# Designing an antibody Fv against an Hfq-related protein

The target is an Hfq-related domain-containing protein from the Terrabacteria group.

Target sequence (residues cited without a prefix): MLTEFDTSLPSVRQVQNLIKDTGLVEIKLLTGDVLTGKILWQDIQCLMLADESGQKVTIWKHAIAYLKPQG

Starting Fv (heavy chain H:, light chain L:, each numbered sequentially): VH: QVQLQQSGAELAKPGASVNLSCKASGYTSPWKAIHWVKQRPGQGLEWIGYIDLNNGKTSYNQQFKDKATLTADKSSSTAYMQLSRLTYEDSSVYYCARLSPVKTPSGDWTAVWGTGTTVTVSS VL: DVLMTQIPLSLPVSLGDQASISCRSSQNFENEYDLLFLEWYLQKPGQSPKLLIYKASDRASGVPDRFSGSGSGTDFTLKISRVEAEDLGVYYCFQSLQLPHTFGSGTKLEIK

All structures and binding effects here are computed and would need testing by experiment.

## Mutant 1

What does H:S100N + L:N31E do to the starting design?

Prediction: The modelled interface improves, and this mutant becomes the working design. In CDR-H3, H:S100 only grazes the target's E52, while the longer asparagine grazes K38 as well. Position L:31, in CDR-L1, makes no lasting contact before or after. These faint contacts do not explain the gain.

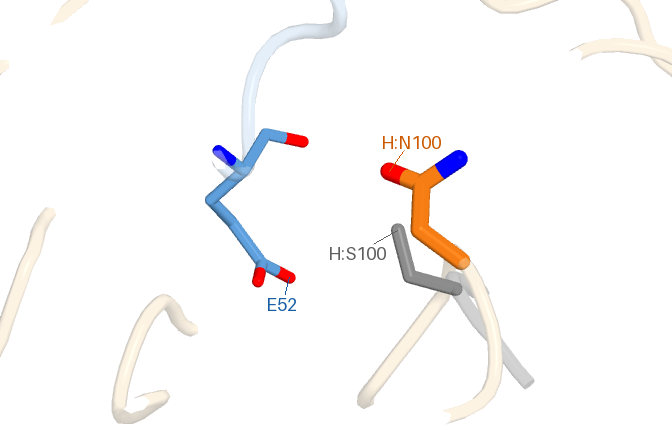
H:S100N near the target's E52, with the old side chain gray, the new one orange and target residues blue. The close-ups each come from a single predicted structure, whose polar contacts are dashed; the text counts only contacts that most of the models share.

## Mutant 2

How does the working design respond to H:V102T + H:W109F + L:L36I?

Prediction: Affinity is expected to fall sharply, so the substitutions are dropped. Beforehand, H:W109 rests against T22, L:L36 against T22 and K38, and H:V102 brushes K38. The mutant cannot be placed reliably on the target. A smaller ring and a reshaped aliphatic side chain may fit poorly around T22, but no substitution can be singled out.

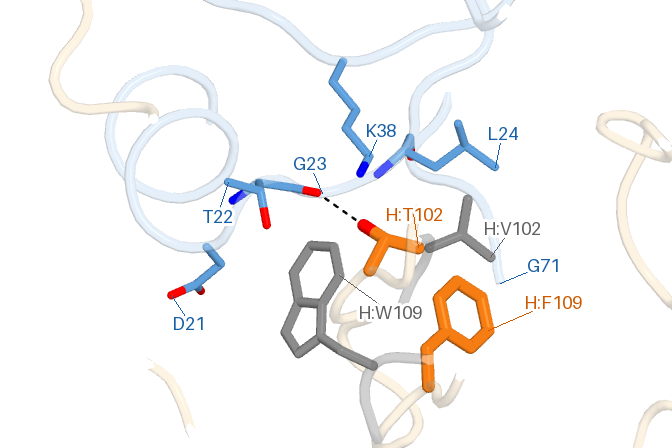
H:V102T and H:W109F with the target's D21, T22, L24 and K38.

## Mutant 3

What follows from H:P101W + L:F37Q + L:L99Q?

Prediction: The modelled interface deteriorates, and the working design stays. Position H:101 keeps its backbone hydrogen bond to K38. L:F37 lies against L40, A50, G54 and K56, whereas glutamine hydrogen-bonds to K56 and the G54 backbone. L:Q99 replaces packing on S53 with a bond to its backbone, and L:H101 loses S53. The new polar bonds may not repay the lost nonpolar packing.

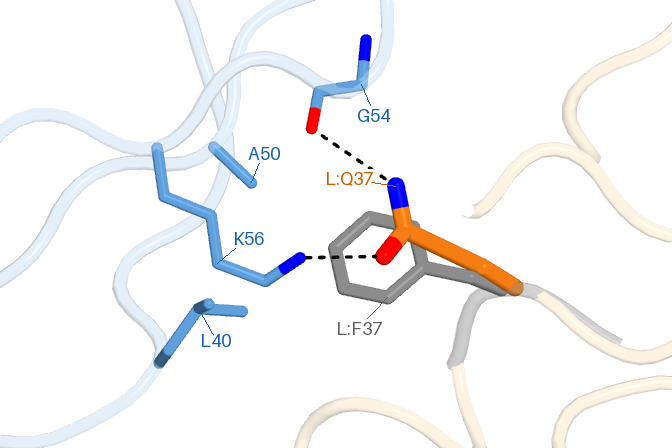
L:F37Q with the target's L40, A50, G54 and K56.

## Mutant 4

How does L:F37L + L:S96Q fare?

Prediction: The modelled interface deteriorates severely, leaving no trustworthy pose, and the mutant is set aside. Leucine is hydrophobic but lacks the broad ring that L:F37 lays over L40 and A50. In CDR-L3, glutamine adds bulk where L:S96 just reaches S53 and G54. Either change could be responsible.

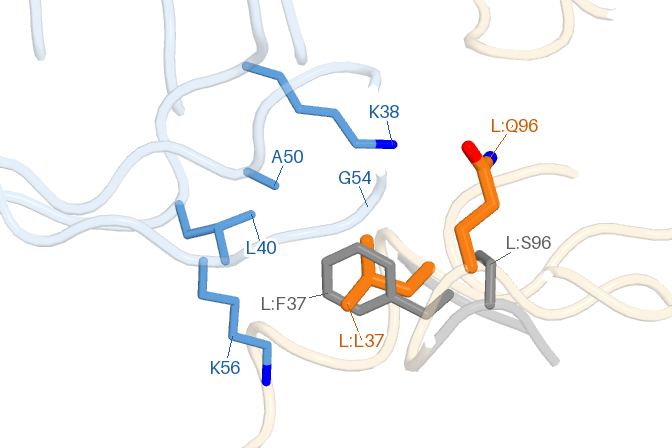
L:F37L and L:S96Q with the target's K38, L40, A50, G54 and K56.

## Mutant 5

What is the effect of H:Y50L + L:Y33I?

Prediction: The pair is expected to reduce affinity greatly and is not kept. In CDR-H2, leucine still meets S53 as H:Y50 does. L:Y33, however, spans L40, W41 and K56, while isoleucine reaches only L40. Losing aromatic contact with W41 is a plausible cause, and the loss comes despite a new salt bridge between H:K103 and D21.

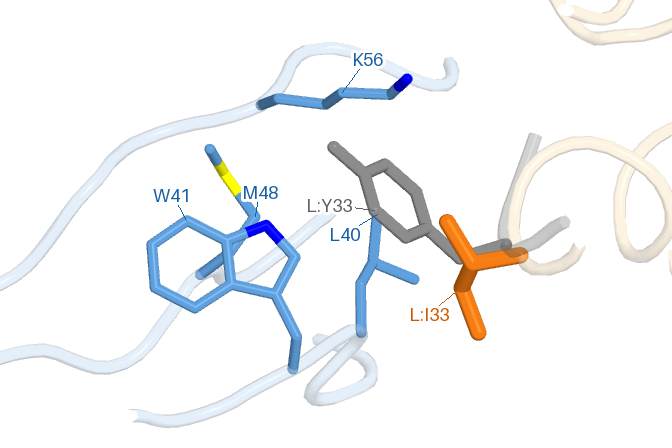
L:Y33I with the target's L40, W41, M48 and K56.

## Mutant 6

What happens with H:W31I + L:L97F?

Prediction: This mutant is expected to enhance affinity and becomes the working design. In CDR-H1, H:W31 covers L24, T36, G37, K38, D51 and E52 and hydrogen-bonds to E52, yet isoleucine holds no stable contact. L:F97, like the leucine before it, only skims the target near G54.

Elsewhere, H:P30 leaves Q70, but H:K32 now meets L24, H:H35 meets E52, and H:N100 forms a backbone hydrogen bond to K38. Removing the bulky indole may let these residues settle closer, although the two substitutions are not tested separately.

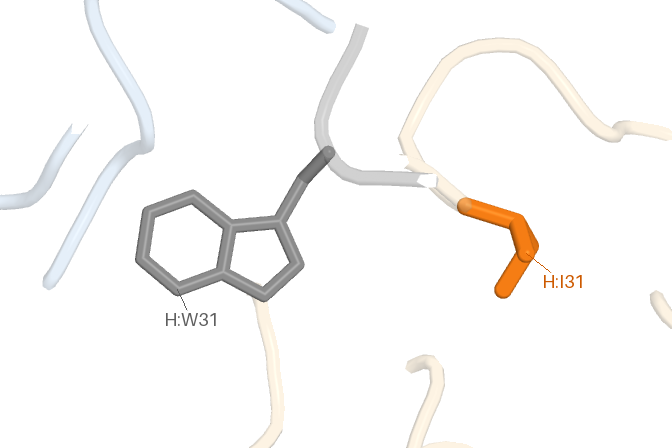
H:W31I, with the old binder laid onto the new pose and no target residue close enough to draw.

## Mutant 7

What comes of H:N54G + H:N100S + L:E32D?

Prediction: The modelled interface is about as good as before, and the working design is retained. Positions H:54 and L:32 have no persistent contact either way. Serine at H:100 gives up the asparagine's hydrogen bonds to K38, while H:K103 and H:P105 also lose contacts. New packing of H:W109 on D21, L:L36 on L40 and L:F37 on K56 may compensate.

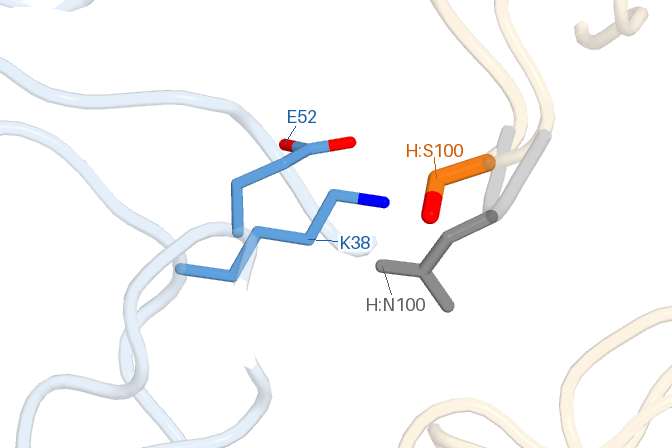
H:N100S with the target's K38 and E52.

## Mutant 8

How does H:H35N + H:Y50V + H:T104G compare?

Prediction: The modelled interface improves, and all three substitutions enter the working design. Asparagine loses the packing and hydrogen bond of H:H35 with E52. Valine keeps the contact of H:Y50 with S53 but not E52. Position H:104 stays out of steady contact.

The pose shifts: H:K32 and H:N54 reach T36, the latter by a hydrogen bond, and H:D52 lies against E52. Meanwhile H:N100 loses its backbone bond to K38, and H:K103 and H:P105 disengage. Smaller side chains may allow CDR-H2 to seat better.

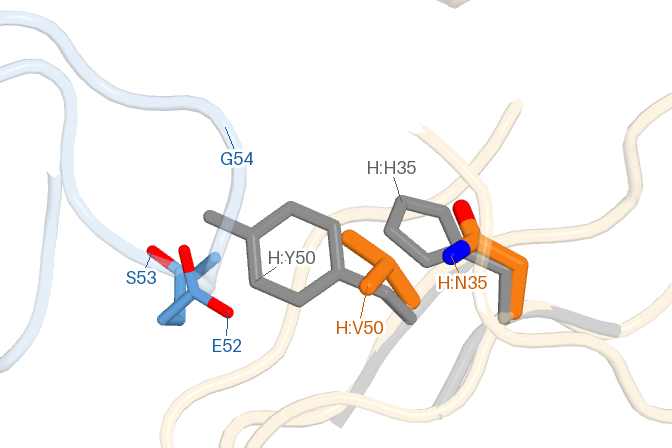
H:Y50V and H:H35N with the target's E52, S53 and G54, the old binder laid onto the new pose.

## Mutant 9

What does H:K57L + H:P101E do?

Prediction: A large drop in affinity is expected, so the working design stands. H:K57, in CDR-H2, packs against S53 and forms a salt bridge with D51 that leucine cannot make. H:P101 bonds to K38 through its backbone, and glutamate would loosen that loop and add negative charge near an acidic patch. With no dependable pose for the mutant, both explanations are tentative.

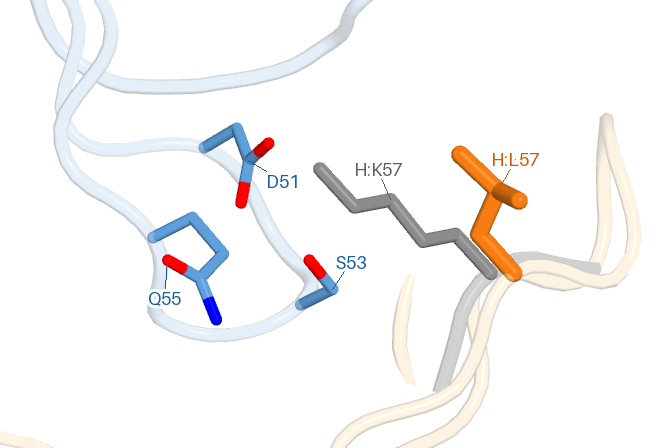
H:K57L with the target's D51, S53 and Q55, the mutant laid onto the earlier design's pose.

## Mutant 10

What results from H:K57Q + H:P101W?

Prediction: These substitutions are expected to reduce affinity and are discarded. Neutral glutamine loses D51 and S53. Tryptophan trades the backbone bond to K38 for broad packing on L24, G37, K38, A50, D51 and E52. The pose moves, giving H:A33, H:N100 and H:W109 new contacts but detaching H:D52, H:N54 and H:N55. The added packing apparently cannot replace the hold of CDR-H2.

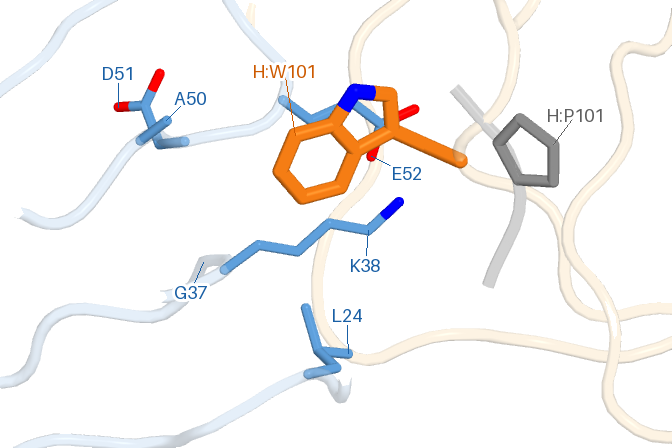
H:P101W with the target's L24, G37, K38, A50, D51 and E52.

## Mutant 11

How does the interface respond to L:Y33R + L:F37M?

Prediction: The modelled interface deteriorates markedly, and neither change is kept. Arginine retains W41 but loses L40, and methionine only brushes L40 and A50, where phenylalanine packs. The binder shifts, and H:D52, H:N54 and H:N55 lose their contacts. As mutants 3, 4 and 5 also suggest, flat rings seem to suit this hydrophobic patch.

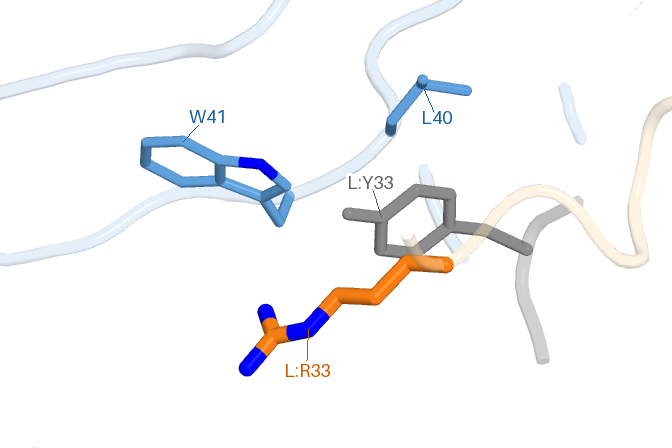
L:Y33R with the target's L40 and W41.

## Mutant 12

What is the outcome of H:T58H + L:F97Y?

Prediction: Reduced affinity is expected, and the working design is unchanged. Histidine grazes S53 just as threonine does, and tyrosine preserves the backbone hydrogen bond from L:97 to K56. L:F37 gains K56, while H:N54 loses its bond to T36. That loss may matter, but the contacts at the substituted positions offer no explanation.

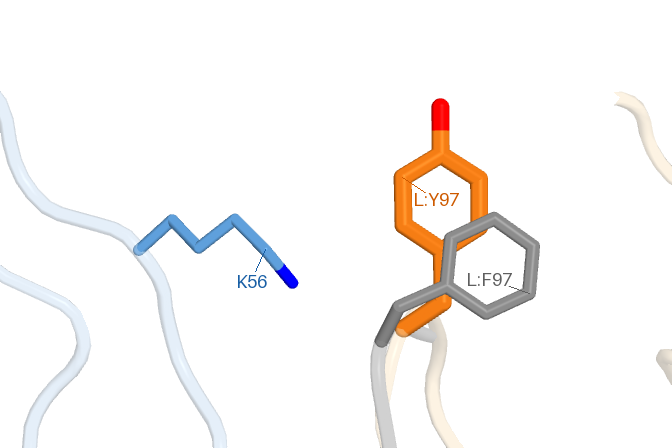
L:F97Y with the target's K56.

## Mutant 13

What follows from H:V50S + L:F97Q?

Prediction: The modelled interface deteriorates greatly, so the mutant is abandoned. Serine loses valine's packing on S53. Glutamine loses the backbone bond to K56 and merely skims S53, G54 and K56. In the altered pose, H:A33 and H:D52 leave E52, and H:N54 leaves T36. The nonpolar side chains may help position the binder around the target's E52–S53 loop.

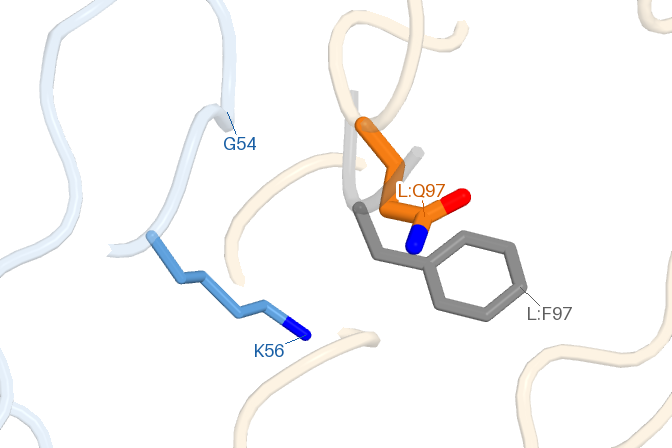
L:F97Q with the target's G54 and K56.

## Mutant 14

How does H:A33Y + H:K57L fare?

Prediction: This pair is expected to reduce affinity substantially and is not carried forward. Tyrosine keeps alanine's contact with E52 and adds T36, but leucine loses D51 and S53. The pose changes, releasing H:D52, H:N54 and H:N55. Every mutant lacking H:K57 scores below its parent, which points to the salt bridge, though each carries another substitution.

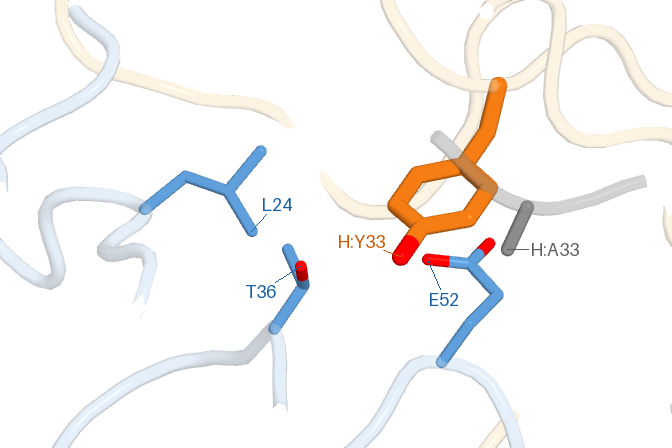
H:A33Y with the target's L24, T36 and E52.

## Mutant 15

What happens with H:D52Y + L:F97D?

Prediction: The modelled interface deteriorates sharply, and the working design stays. Tyrosine still packs against E52 and adds packing and hydrogen bonds with S53. Aspartate exchanges the backbone bond to K56 for a salt bridge, and L:Y33 also reaches K56. However, the binder moves, and H:V50, H:N54 and H:N55 lose S53, T36 and V34, respectively. Attractive local bonds seem to cost the wider fit.

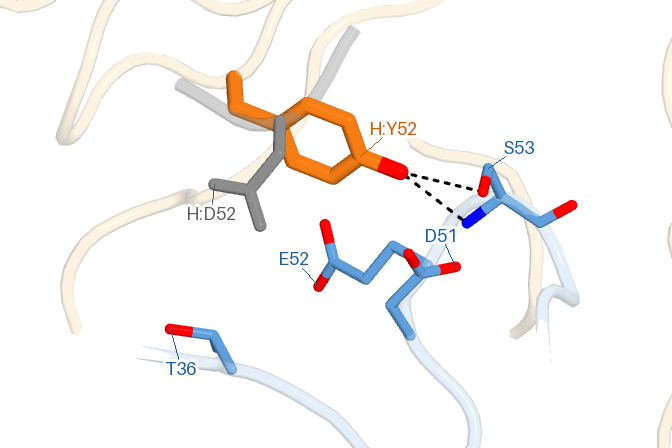
H:D52Y with the target's T36, D51, E52 and S53.

## What the target wants from a binder

The best design combines mutants 1, 6 and 8: H:W31I + H:H35N + H:Y50V + H:S100N + H:T104G + L:N31E + L:L97F. Its modelled interface is confidently placed and much improved over the start.

Final sequence: VH: QVQLQQSGAELAKPGASVNLSCKASGYTSPIKAINWVKQRPGQGLEWIGVIDLNNGKTSYNQQFKDKATLTADKSSSTAYMQLSRLTYEDSSVYYCARLNPVKGPSGDWTAVWGTGTTVTVSS VL: DVLMTQIPLSLPVSLGDQASISCRSSQNFEEEYDLLFLEWYLQKPGQSPKLLIYKASDRASGVPDRFSGSGSGTDFTLKISRVEAEDLGVYYCFQSFQLPHTFGSGTKLEIK

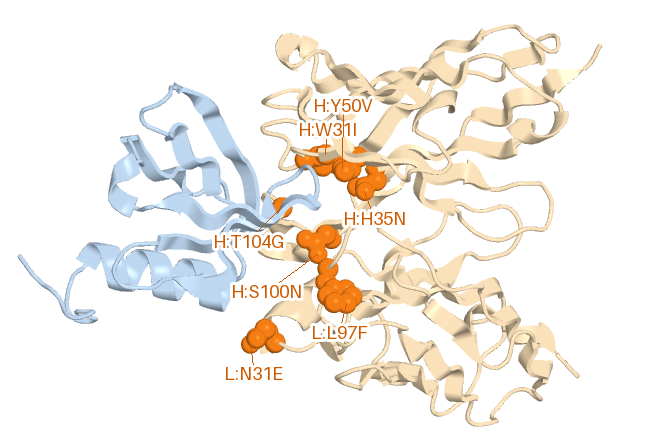
The final complex, with the target pale blue, the binder pale orange and side chains that differ from the start as orange spheres.

The predictions favor aromatic rings at L:33 and L:37 over the target's L40, W41 and A50, with H:W109 and L:L36 against T22. Around D51, E52 and S53, they favor positive charge and compact neighbors: H:K57 pairs with D51 and H:R98 with E52, despite lying near K38, while H:A33, H:V50 and H:D52 pack against the loop.

Hydrogen bonds complete the modelled fit: H:N54 to T36, H:N55 to the V34 backbone, H:S59 to the S53 backbone, H:N100 and the H:P101 backbone to K38, and the L:F97 backbone to K56.

Since substitutions always come in groups, the cautions are inferences. The predictions disfavor removing the CDR-L1 rings, neutralizing H:K57, putting polar residues at L:97, and adding bulk at H:33, H:52 or H:101. Above all, they favor keeping CDR-H2 seated over gaining contacts for one side chain.